# Substitutions in a nanobody against a coral Golgi-associated protein

The target was Golgi-associated plant pathogenesis-related protein 1-like isoform X1, from Acroporidae.

Target sequence: MHTLDTFLPLTAFIVFQRAFIGEATLSFKEQCLKWHNDYRSIHQAPTVTWNDAIAADAEVWATYLADNNVFEHATNLGQLDQGENLYLVSVQPTEPCTDATKAFYEEIKDYNFDQPGFSSKTGHFTQVVWKSTRQIGAANKTRADGQFVVVVRYSPPGNVNSGNYFKDNVLPSQDWQAPTDSGVAQISYKIASVVFSFVFSFVWL

Starting nanobody, numbered sequentially: QLQLVESGGGLVQAGGSMRLSCAASRNVGFFLMGWHRQAPGKQRELVAKILVTATNYADSVKGRFTISRDNTKNTVYLQMNSLKVEDTAVYYCAALDLLSLKTYWGQGTQVTVSS

Modelled complex:
């Protein structure tokens, strides 16, 4: 007579409450490294590593752009031996370097691999995948006008517009392979990316 | 979220030609598109891929096969000429989304080359 009313509503609700499991988000630095290195691997370019001094240079410039509401390349890039990609949006994204790096890479749609060379329409893409670039650093700021800027710096600089530099440094895609029959392909890709970075570092030591 | 449907497979005599089509359920202009194949008892292998205008081919098919795309029809093609018995396989359309890096596969189409 009484068992149905008392047991079902209270115990079922309490037992089934789960804490939301938040997914780990990438830090700004991790976003920059992941998306640069994922795109670089498509184009046969070695991984880049983070350099704190390059990131500090990016911070100085991002602060200048933000304080003055301007959007322009730094004038001392040659003295620093650095390349620069700039990204400006009206609203701060959830993953600023993810969005910036994807925007840079999208310029591939305008790049002609049969006529390698510099173009203002493709210069961000060619710097992202520039084979001889080895280190990056980046910074972001909200500008005084509310817009959001990302500065990415590269060393050695890409986009050297002479000789065969574009042909030798901006390679077409290679090594796209089907996932293996092993199954967990998404997890395997993540693990392989981390392991490749470690292996390359140790080999060069 | 992206569906790929292959068509155009079947039986063909050695030395013949065949064209495969891969219809995509939406625009694939910003995808690395490709054809893979799997012969009985073998691993799936890349046959051809196209990234924007850049094409790449497995050594075993260079000069015989041509990949192309028509973005107005959301379709990728594989023109296969001078077919050999060793080209007998299930052919799969594949797409890599360059913004998410997720890979999508079609269900495959059988190509059988008889001597």
């Amino acid at each position: 007579m009484h068992t149905l009313d008392t047991f079902l509503p209270l115990t079922a609700f309490i037992v089934f409450q789960r804490a939301f499991i938040g997914e780990a988000t990438l830090s700004f630095k991790e976003q920059c490294l992941k998306w640069h290195n994922d795109y670089r691997s498509i184009h046969q370019a070695p991984t880049v590593t983070w350099n704190d001094a390059i990131a500090a240079d990016a911070e100085v410039w991002a602060t200048y752009l933000a304080d003055n509401n301007v959007f322009e390349h730094a004038t001392n890039l040659g003295q620093l031996d650095q390349g620069e990609n700039l990204y400006l949006v009206s609203v701060q994204p959830t993953e600023p370097c993810t969005d910036a790096t994807k925007a840079f890479y999208e310029e591939i749609k305008d790049y002609n691999f049969d006529q390698p060379g510099f173009s203002s329409k493709t210069g961000h893409f060619t710097q992202v995948v520039w084979k001889s670039t080895r280190q990056i650093g980046a910074a972001n700021k909200t500008r005084a006008d509310g817009q959001f800027v990302v500065v990415v710096r590269y060393s050695p600089p890409g986009n050297v517009n002479s000789g065969n530099y574009f042909k030798d440094n901006v390679l077409p895609s290679q090594d796209w392979q089907a996932p293996t029959d092993s199954g967990v392909a998404q997890i395997s890709y993540k693990i392989a990316s981390v392991v490749f970075s470690f292996v390359f570092s140790f080999v060069w030591l | 979220q992206l569906q790929l449907v292959e068509s155009g497979g079947g039986l063909v005599q050695a030395g013949g030609s065949m064209r495969l089509s891969c219809a995509a359920s939406r625009n694939v202009g910003f995808f690395l598109m490709g054809w893979h194949r799997q012969a009985p008892g073998k691993q799936r292998e890349l046959v051809a891929k196209i990234l924007v205008t850049a094409t790449n081919y497995a050594d075993s098919v260079k000069g015989r096969f041509t990949i192309s795309r028509d973005n107005t029809k959301n379709t990728v093609y594989l023109q296969m000429n001078s077919l050999k018995v060793e080209d007998t396989a299930v052919y799969y359309c594949a797409a890599l989304d360059l913004l998410s890096l997720k890979t999508y596969w079609g269900q495959g189409t059988q190509v059988t080359v008889s001597s």

All structures and outcomes below were computed with a structural model, so they are plausible predictions that no measurement has confirmed.

## 1. Gly34 to Leu

Gly34, in CDR1 of the nanobody, only grazed target Trp176. Its substitution with leucine was predicted to be tolerated without benefit, and the starting sequence remained the working design. Leu34 found no lasting partner, the nanobody shifted, and its His36 and Ala94 lost contact with Trp176.

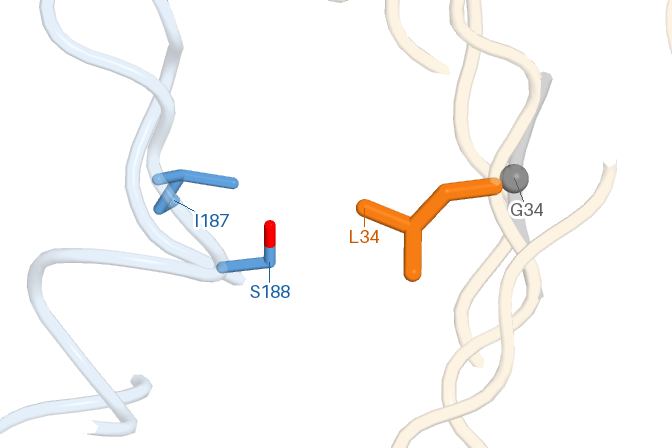
Gly34 to Leu near target Ile187 and Ser188, with the old binder laid onto the new pose, the old residue gray, the new one orange and target residues blue. Here and below, any dashes link polar atoms that lie close in one sampled model; the text follows the consensus of the predictions, so the two can differ.

## 2. Leu96 to Pro

Proline replaced Leu96, a CDR3 residue that lay against target Trp176. This was predicted to impair binding and was not kept. No reliable pose emerged. Proline restricts the backbone and has less reach than leucine, either of which may have disturbed the contact.

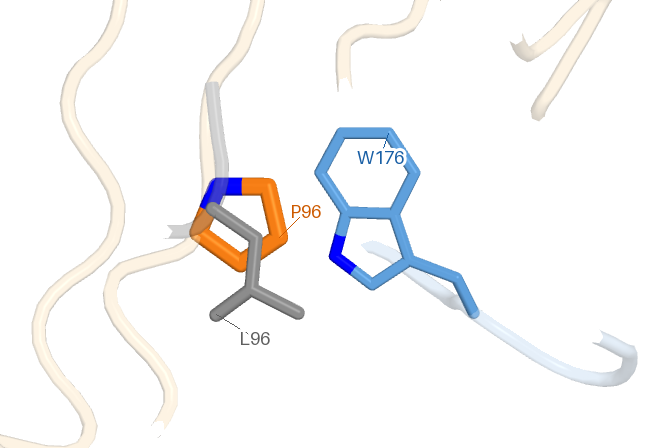
Leu96 to Pro beside target Trp176, with the variant laid onto the earlier design's pose.

## 3. Leu96 to Arg

The same leucine beside target Trp176 was next changed to arginine. The substitution was computed to be unfavorable, and leucine stayed. The variant could not be placed with confidence, perhaps because a long, charged side chain suited this nonpolar contact poorly.

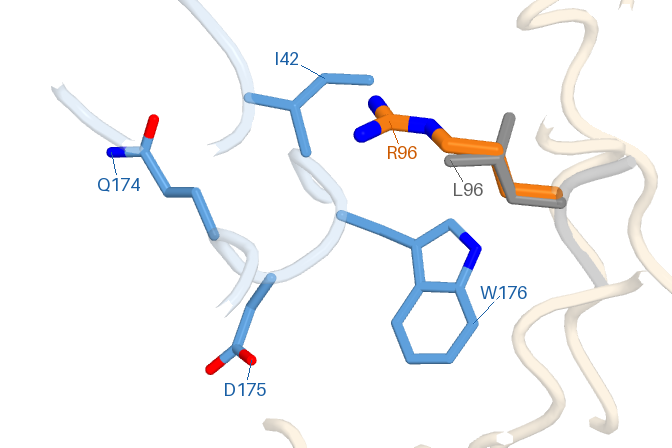
Leu96 to Arg, with target Ile42, Gln174, Asp175 and Trp176.

## 4. Leu96 to Ile

This step exchanged Leu96, still resting on target Trp176, for its isomer isoleucine. Predicted binding was about the same, so the working design did not change. Ile96 also met Trp176, suggesting that an aliphatic side chain of this size could serve with either branching pattern.

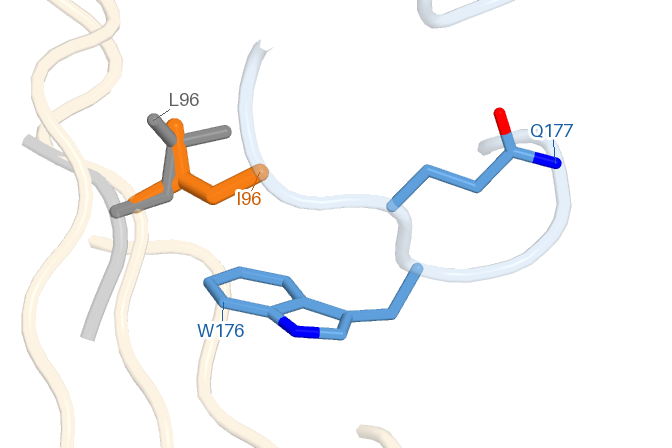
Leu96 to Ile, with target Trp176 and Gln177.

## 5. Leu51 to Phe

In CDR2, Leu51 touched target Ile108 and Ser173. Phenylalanine here was predicted to be damaging and was set aside. The binding mode became uncertain; the rigid ring may have been too large for the space that leucine occupied.

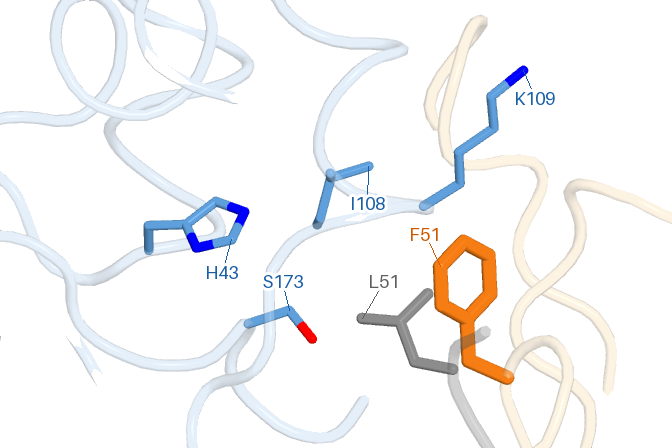
Leu51 to Phe among target His43, Ile108, Lys109 and Ser173.

## 6. Ala54 to Ile

Ala54 of CDR2, in marginal contact with target Phe113, was changed to isoleucine. The computed effect was unfavorable, and alanine was retained. No dependable complex was obtained, possibly because there was little room for a branched side chain.

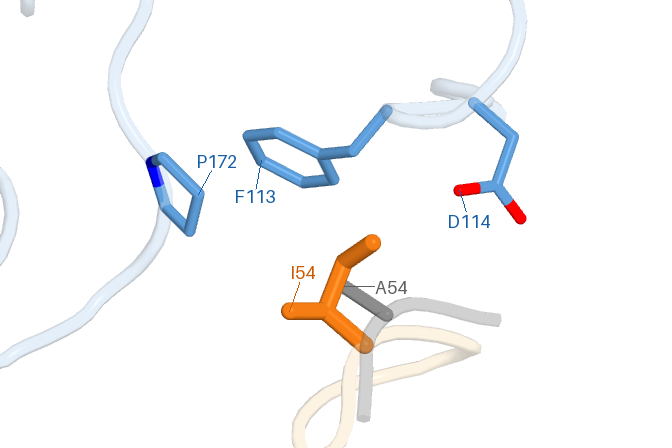
Ala54 to Ile, with target Phe113, Asp114 and Pro172.

## 7. Val52 to Tyr

Tyrosine took the place of Val52, a CDR2 residue that leaned on target Lys109. It was predicted to be tolerated but brought no clear gain and was not adopted. Tyr52 reached target Ile108 as well as Lys109, so a wider contact alone was apparently not enough to help.

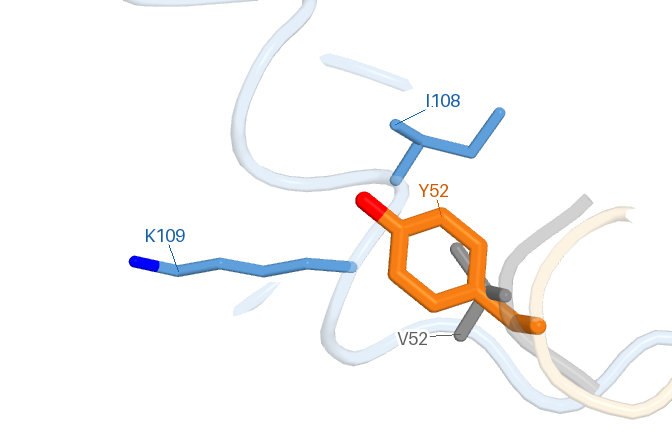
Val52 to Tyr beside target Ile108 and Lys109.

## 8. Leu96 to Tyr

Back in CDR3, tyrosine was substituted for Leu96, the partner of target Trp176. The change was predicted to impair binding and was dropped. It yielded no trustworthy pose. Of the replacements tried here, only isoleucine had matched leucine, which pointed to a preference for medium-sized aliphatic groups, even next to an aromatic target residue.

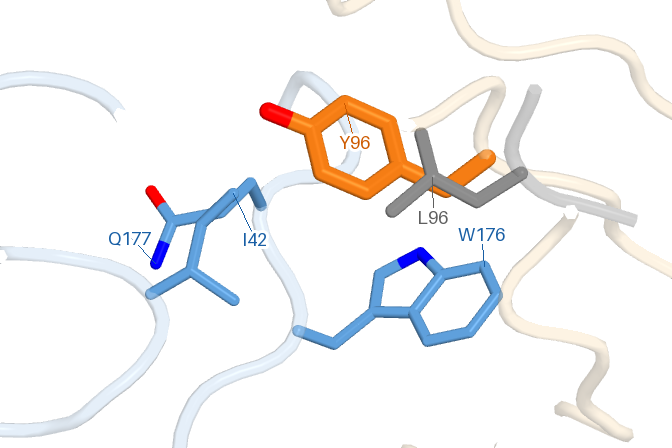
Leu96 to Tyr, with target Ile42, Trp176 and Gln177.

## 9. Phe30 to Met

Phe30 of CDR1, which lay across Tyr105, Glu106 and Ile108 on a target helix, was changed to methionine. This was predicted to improve binding greatly, and the variant became the working design.

Met30 kept the contacts with Glu106 and Ile108 but not with Tyr105. Elsewhere, nanobody Thr103 came against target Pro179, while nanobody Val52 left target Lys109. A slim, flexible, nonpolar chain may have followed the helix surface more easily than a rigid ring, although these contacts did not fully explain the size of the gain.

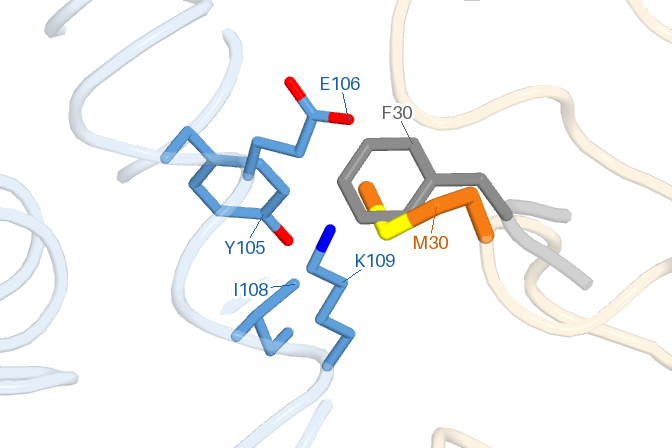
Phe30 to Met, with target Tyr105, Glu106, Ile108 and Lys109.

## 10. Leu98 to Ile

Leu98 in CDR3 pressed against target Tyr105, and its backbone formed a hydrogen bond to target Tyr39. Isoleucine at this position was predicted to be severely damaging, so the Met30 design stood. The variant had no well-defined placement. Moving the branch next to the backbone may have altered the loop enough to compromise both interactions.

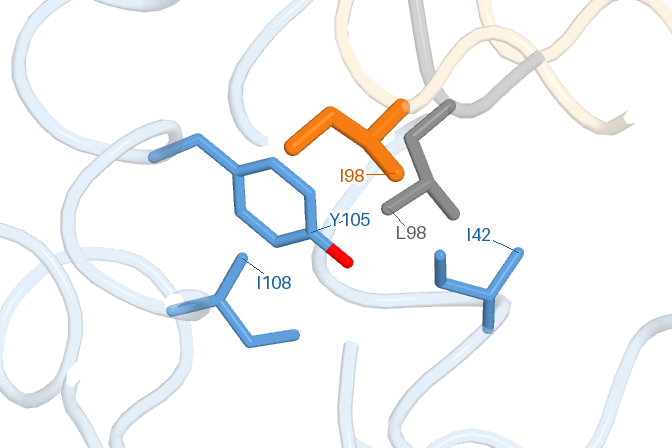
Leu98 to Ile among target Ile42, Tyr105 and Ile108.

## 11. Thr53 to Asp

Thr53 of CDR2 skimmed a target loop at Asn112, Phe113 and Asp114. Its substitution with aspartate was predicted to be advantageous and was carried forward with Met30.

The nanobody moved, and Asp53 settled against Asn112 and Phe113, forming hydrogen bonds to the backbone of Phe113 and Asp114. A carboxylate readily accepts hydrogen bonds from backbone amides, and this may have outweighed repulsion from the nearby Asp114 side chain.

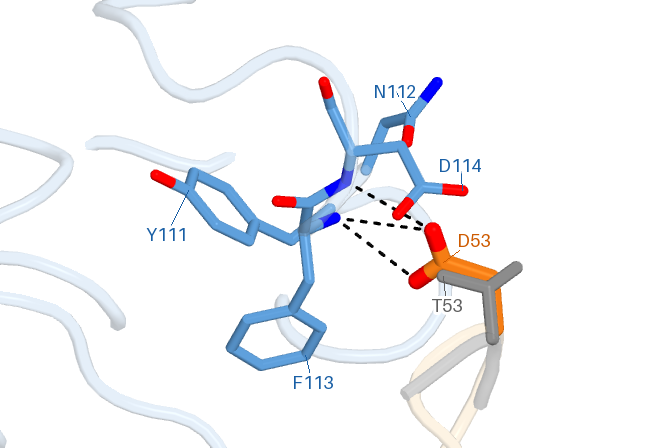
Thr53 to Asp beside target Tyr111, Asn112, Phe113 and Asp114.

## 12. Val52 to Gly

Nanobody Val52, which by now rested on target Ile108 and Phe113, was reduced to glycine. The result was computed to be strongly unfavorable, and valine stayed. No convincing pose was found. Glycine probably removed useful nonpolar surface and loosened CDR2, whereas the tyrosine tolerated earlier had still offered a side chain to the target.

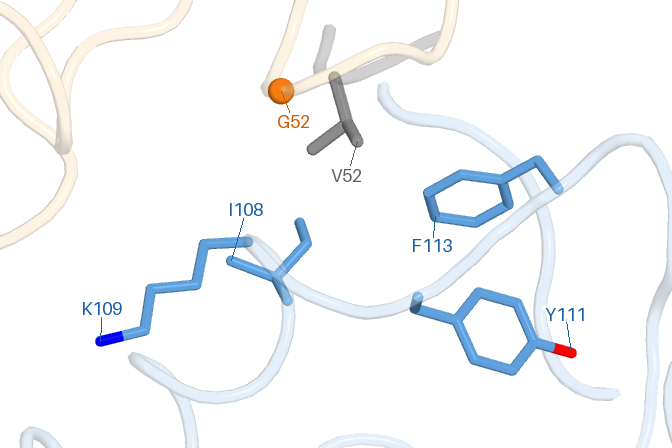
Val52 to Gly, with target Ile108, Lys109, Tyr111 and Phe113.

## 13. Val28 to Ile

Val28 in CDR1 had no persistent contact with the target. Lengthening it to isoleucine was predicted to improve binding, and Ile28 joined Met30 and Asp53 in the working design. The new residue also lacked a stable target partner, so contacts did not explain the gain; an indirect effect on loop shape was one possibility.

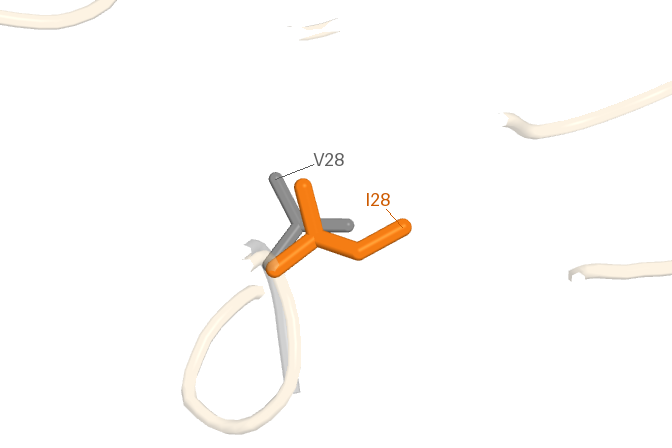
Val28 to Ile, with the old binder laid onto the new pose and no target residue near enough to draw.

## 14. Gly29 to Asn

The adjacent Gly29, likewise without a regular target partner, was changed to asparagine. The computed effect was neutral, and glycine was kept. Asn29 did not engage the target consistently either, which probably accounted for the lack of change.

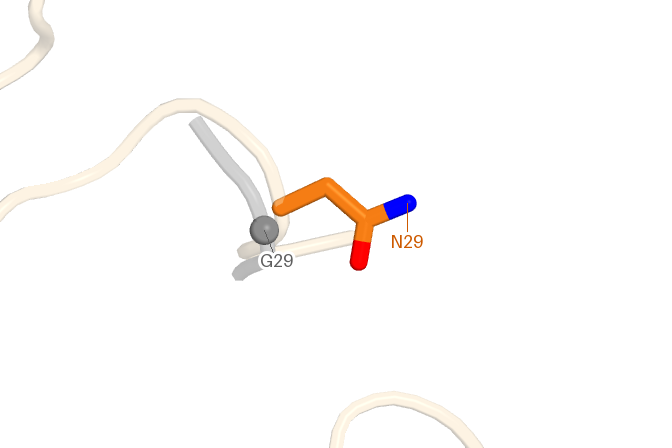
Gly29 to Asn, with no target residue close enough to be shown.

## 15. Ala54 to Val

Valine was substituted for nanobody Ala54, which now sat against target Phe113 and Pro172. This was predicted to impair binding greatly and was rejected. Val54 touched the same residues, but the pose changed and nanobody Val52 lost its contact with Phe113. Together with the isoleucine result, this suggested that a larger, branched group at position 54 displaced CDR2.

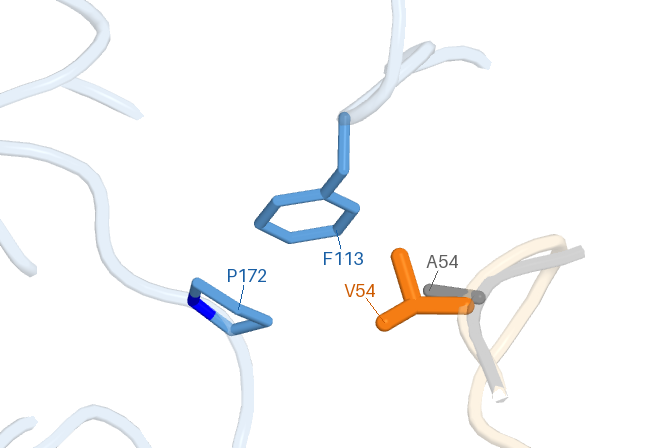
Ala54 to Val beside target Phe113 and Pro172, with the old binder laid onto the new pose.

## The resulting design and the target's preferences

The best design combined Val28 to Ile, Phe30 to Met and Thr53 to Asp. It was predicted to bind far better than the starting nanobody, although its interface was modelled with only moderate confidence.

Final sequence: QLQLVESGGGLVQAGGSMRLSCAASRNIGMFLMGWHRQAPGKQRELVAKILVDATNYADSVKGRFTISRDNTKNTVYLQMNSLKVEDTAVYYCAALDLLSLKTYWGQGTQVTVSS

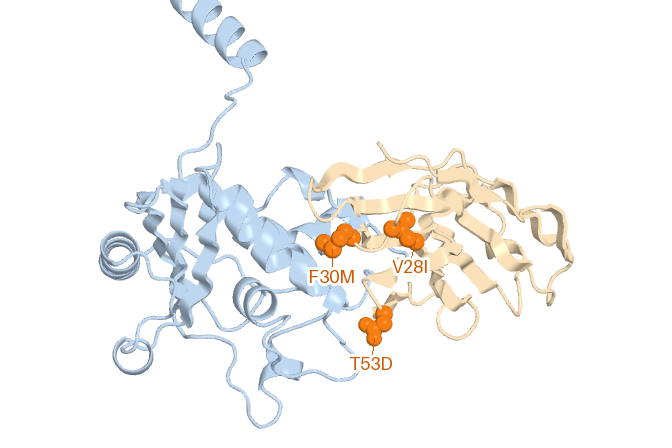
The whole final complex, with the target pale blue, the binder pale orange and side chains that differ from the start as orange spheres.

Some contacts depended on the pose. Nanobody Leu32, His36, Ala94 and Leu96 began against target Trp176 but ended against Trp204, with Leu96 also reaching Phe200. The position 96 results therefore described the earlier arrangement. Nanobody Asp53 remained near target Asp114, but the hydrogen bonds of step 11 were not evident in the final model, leaving that explanation tentative.

Overall, the predictions favored a largely nonpolar interface supported by hydrogen bonds involving the backbone. Nanobody Met30, Leu51 and Val52 gathered around target Ile108. In CDR3, Leu98 covered target Tyr105, Leu101 met Trp35 and Asp38, and the backbones of Leu98 and Leu99 bonded to Tyr39 and Lys102, respectively.

The favored binder side chains were flexible methionine at 30, aspartate at 53, isoleucine at 28, leucine at 51 and 98, leucine or isoleucine at 96, valine or possibly tyrosine at 52, and small alanine at 54. The predictions argued against phenylalanine at 51, glycine at 52, branching next to the backbone at 54 or 98, and proline, arginine or tyrosine at 96.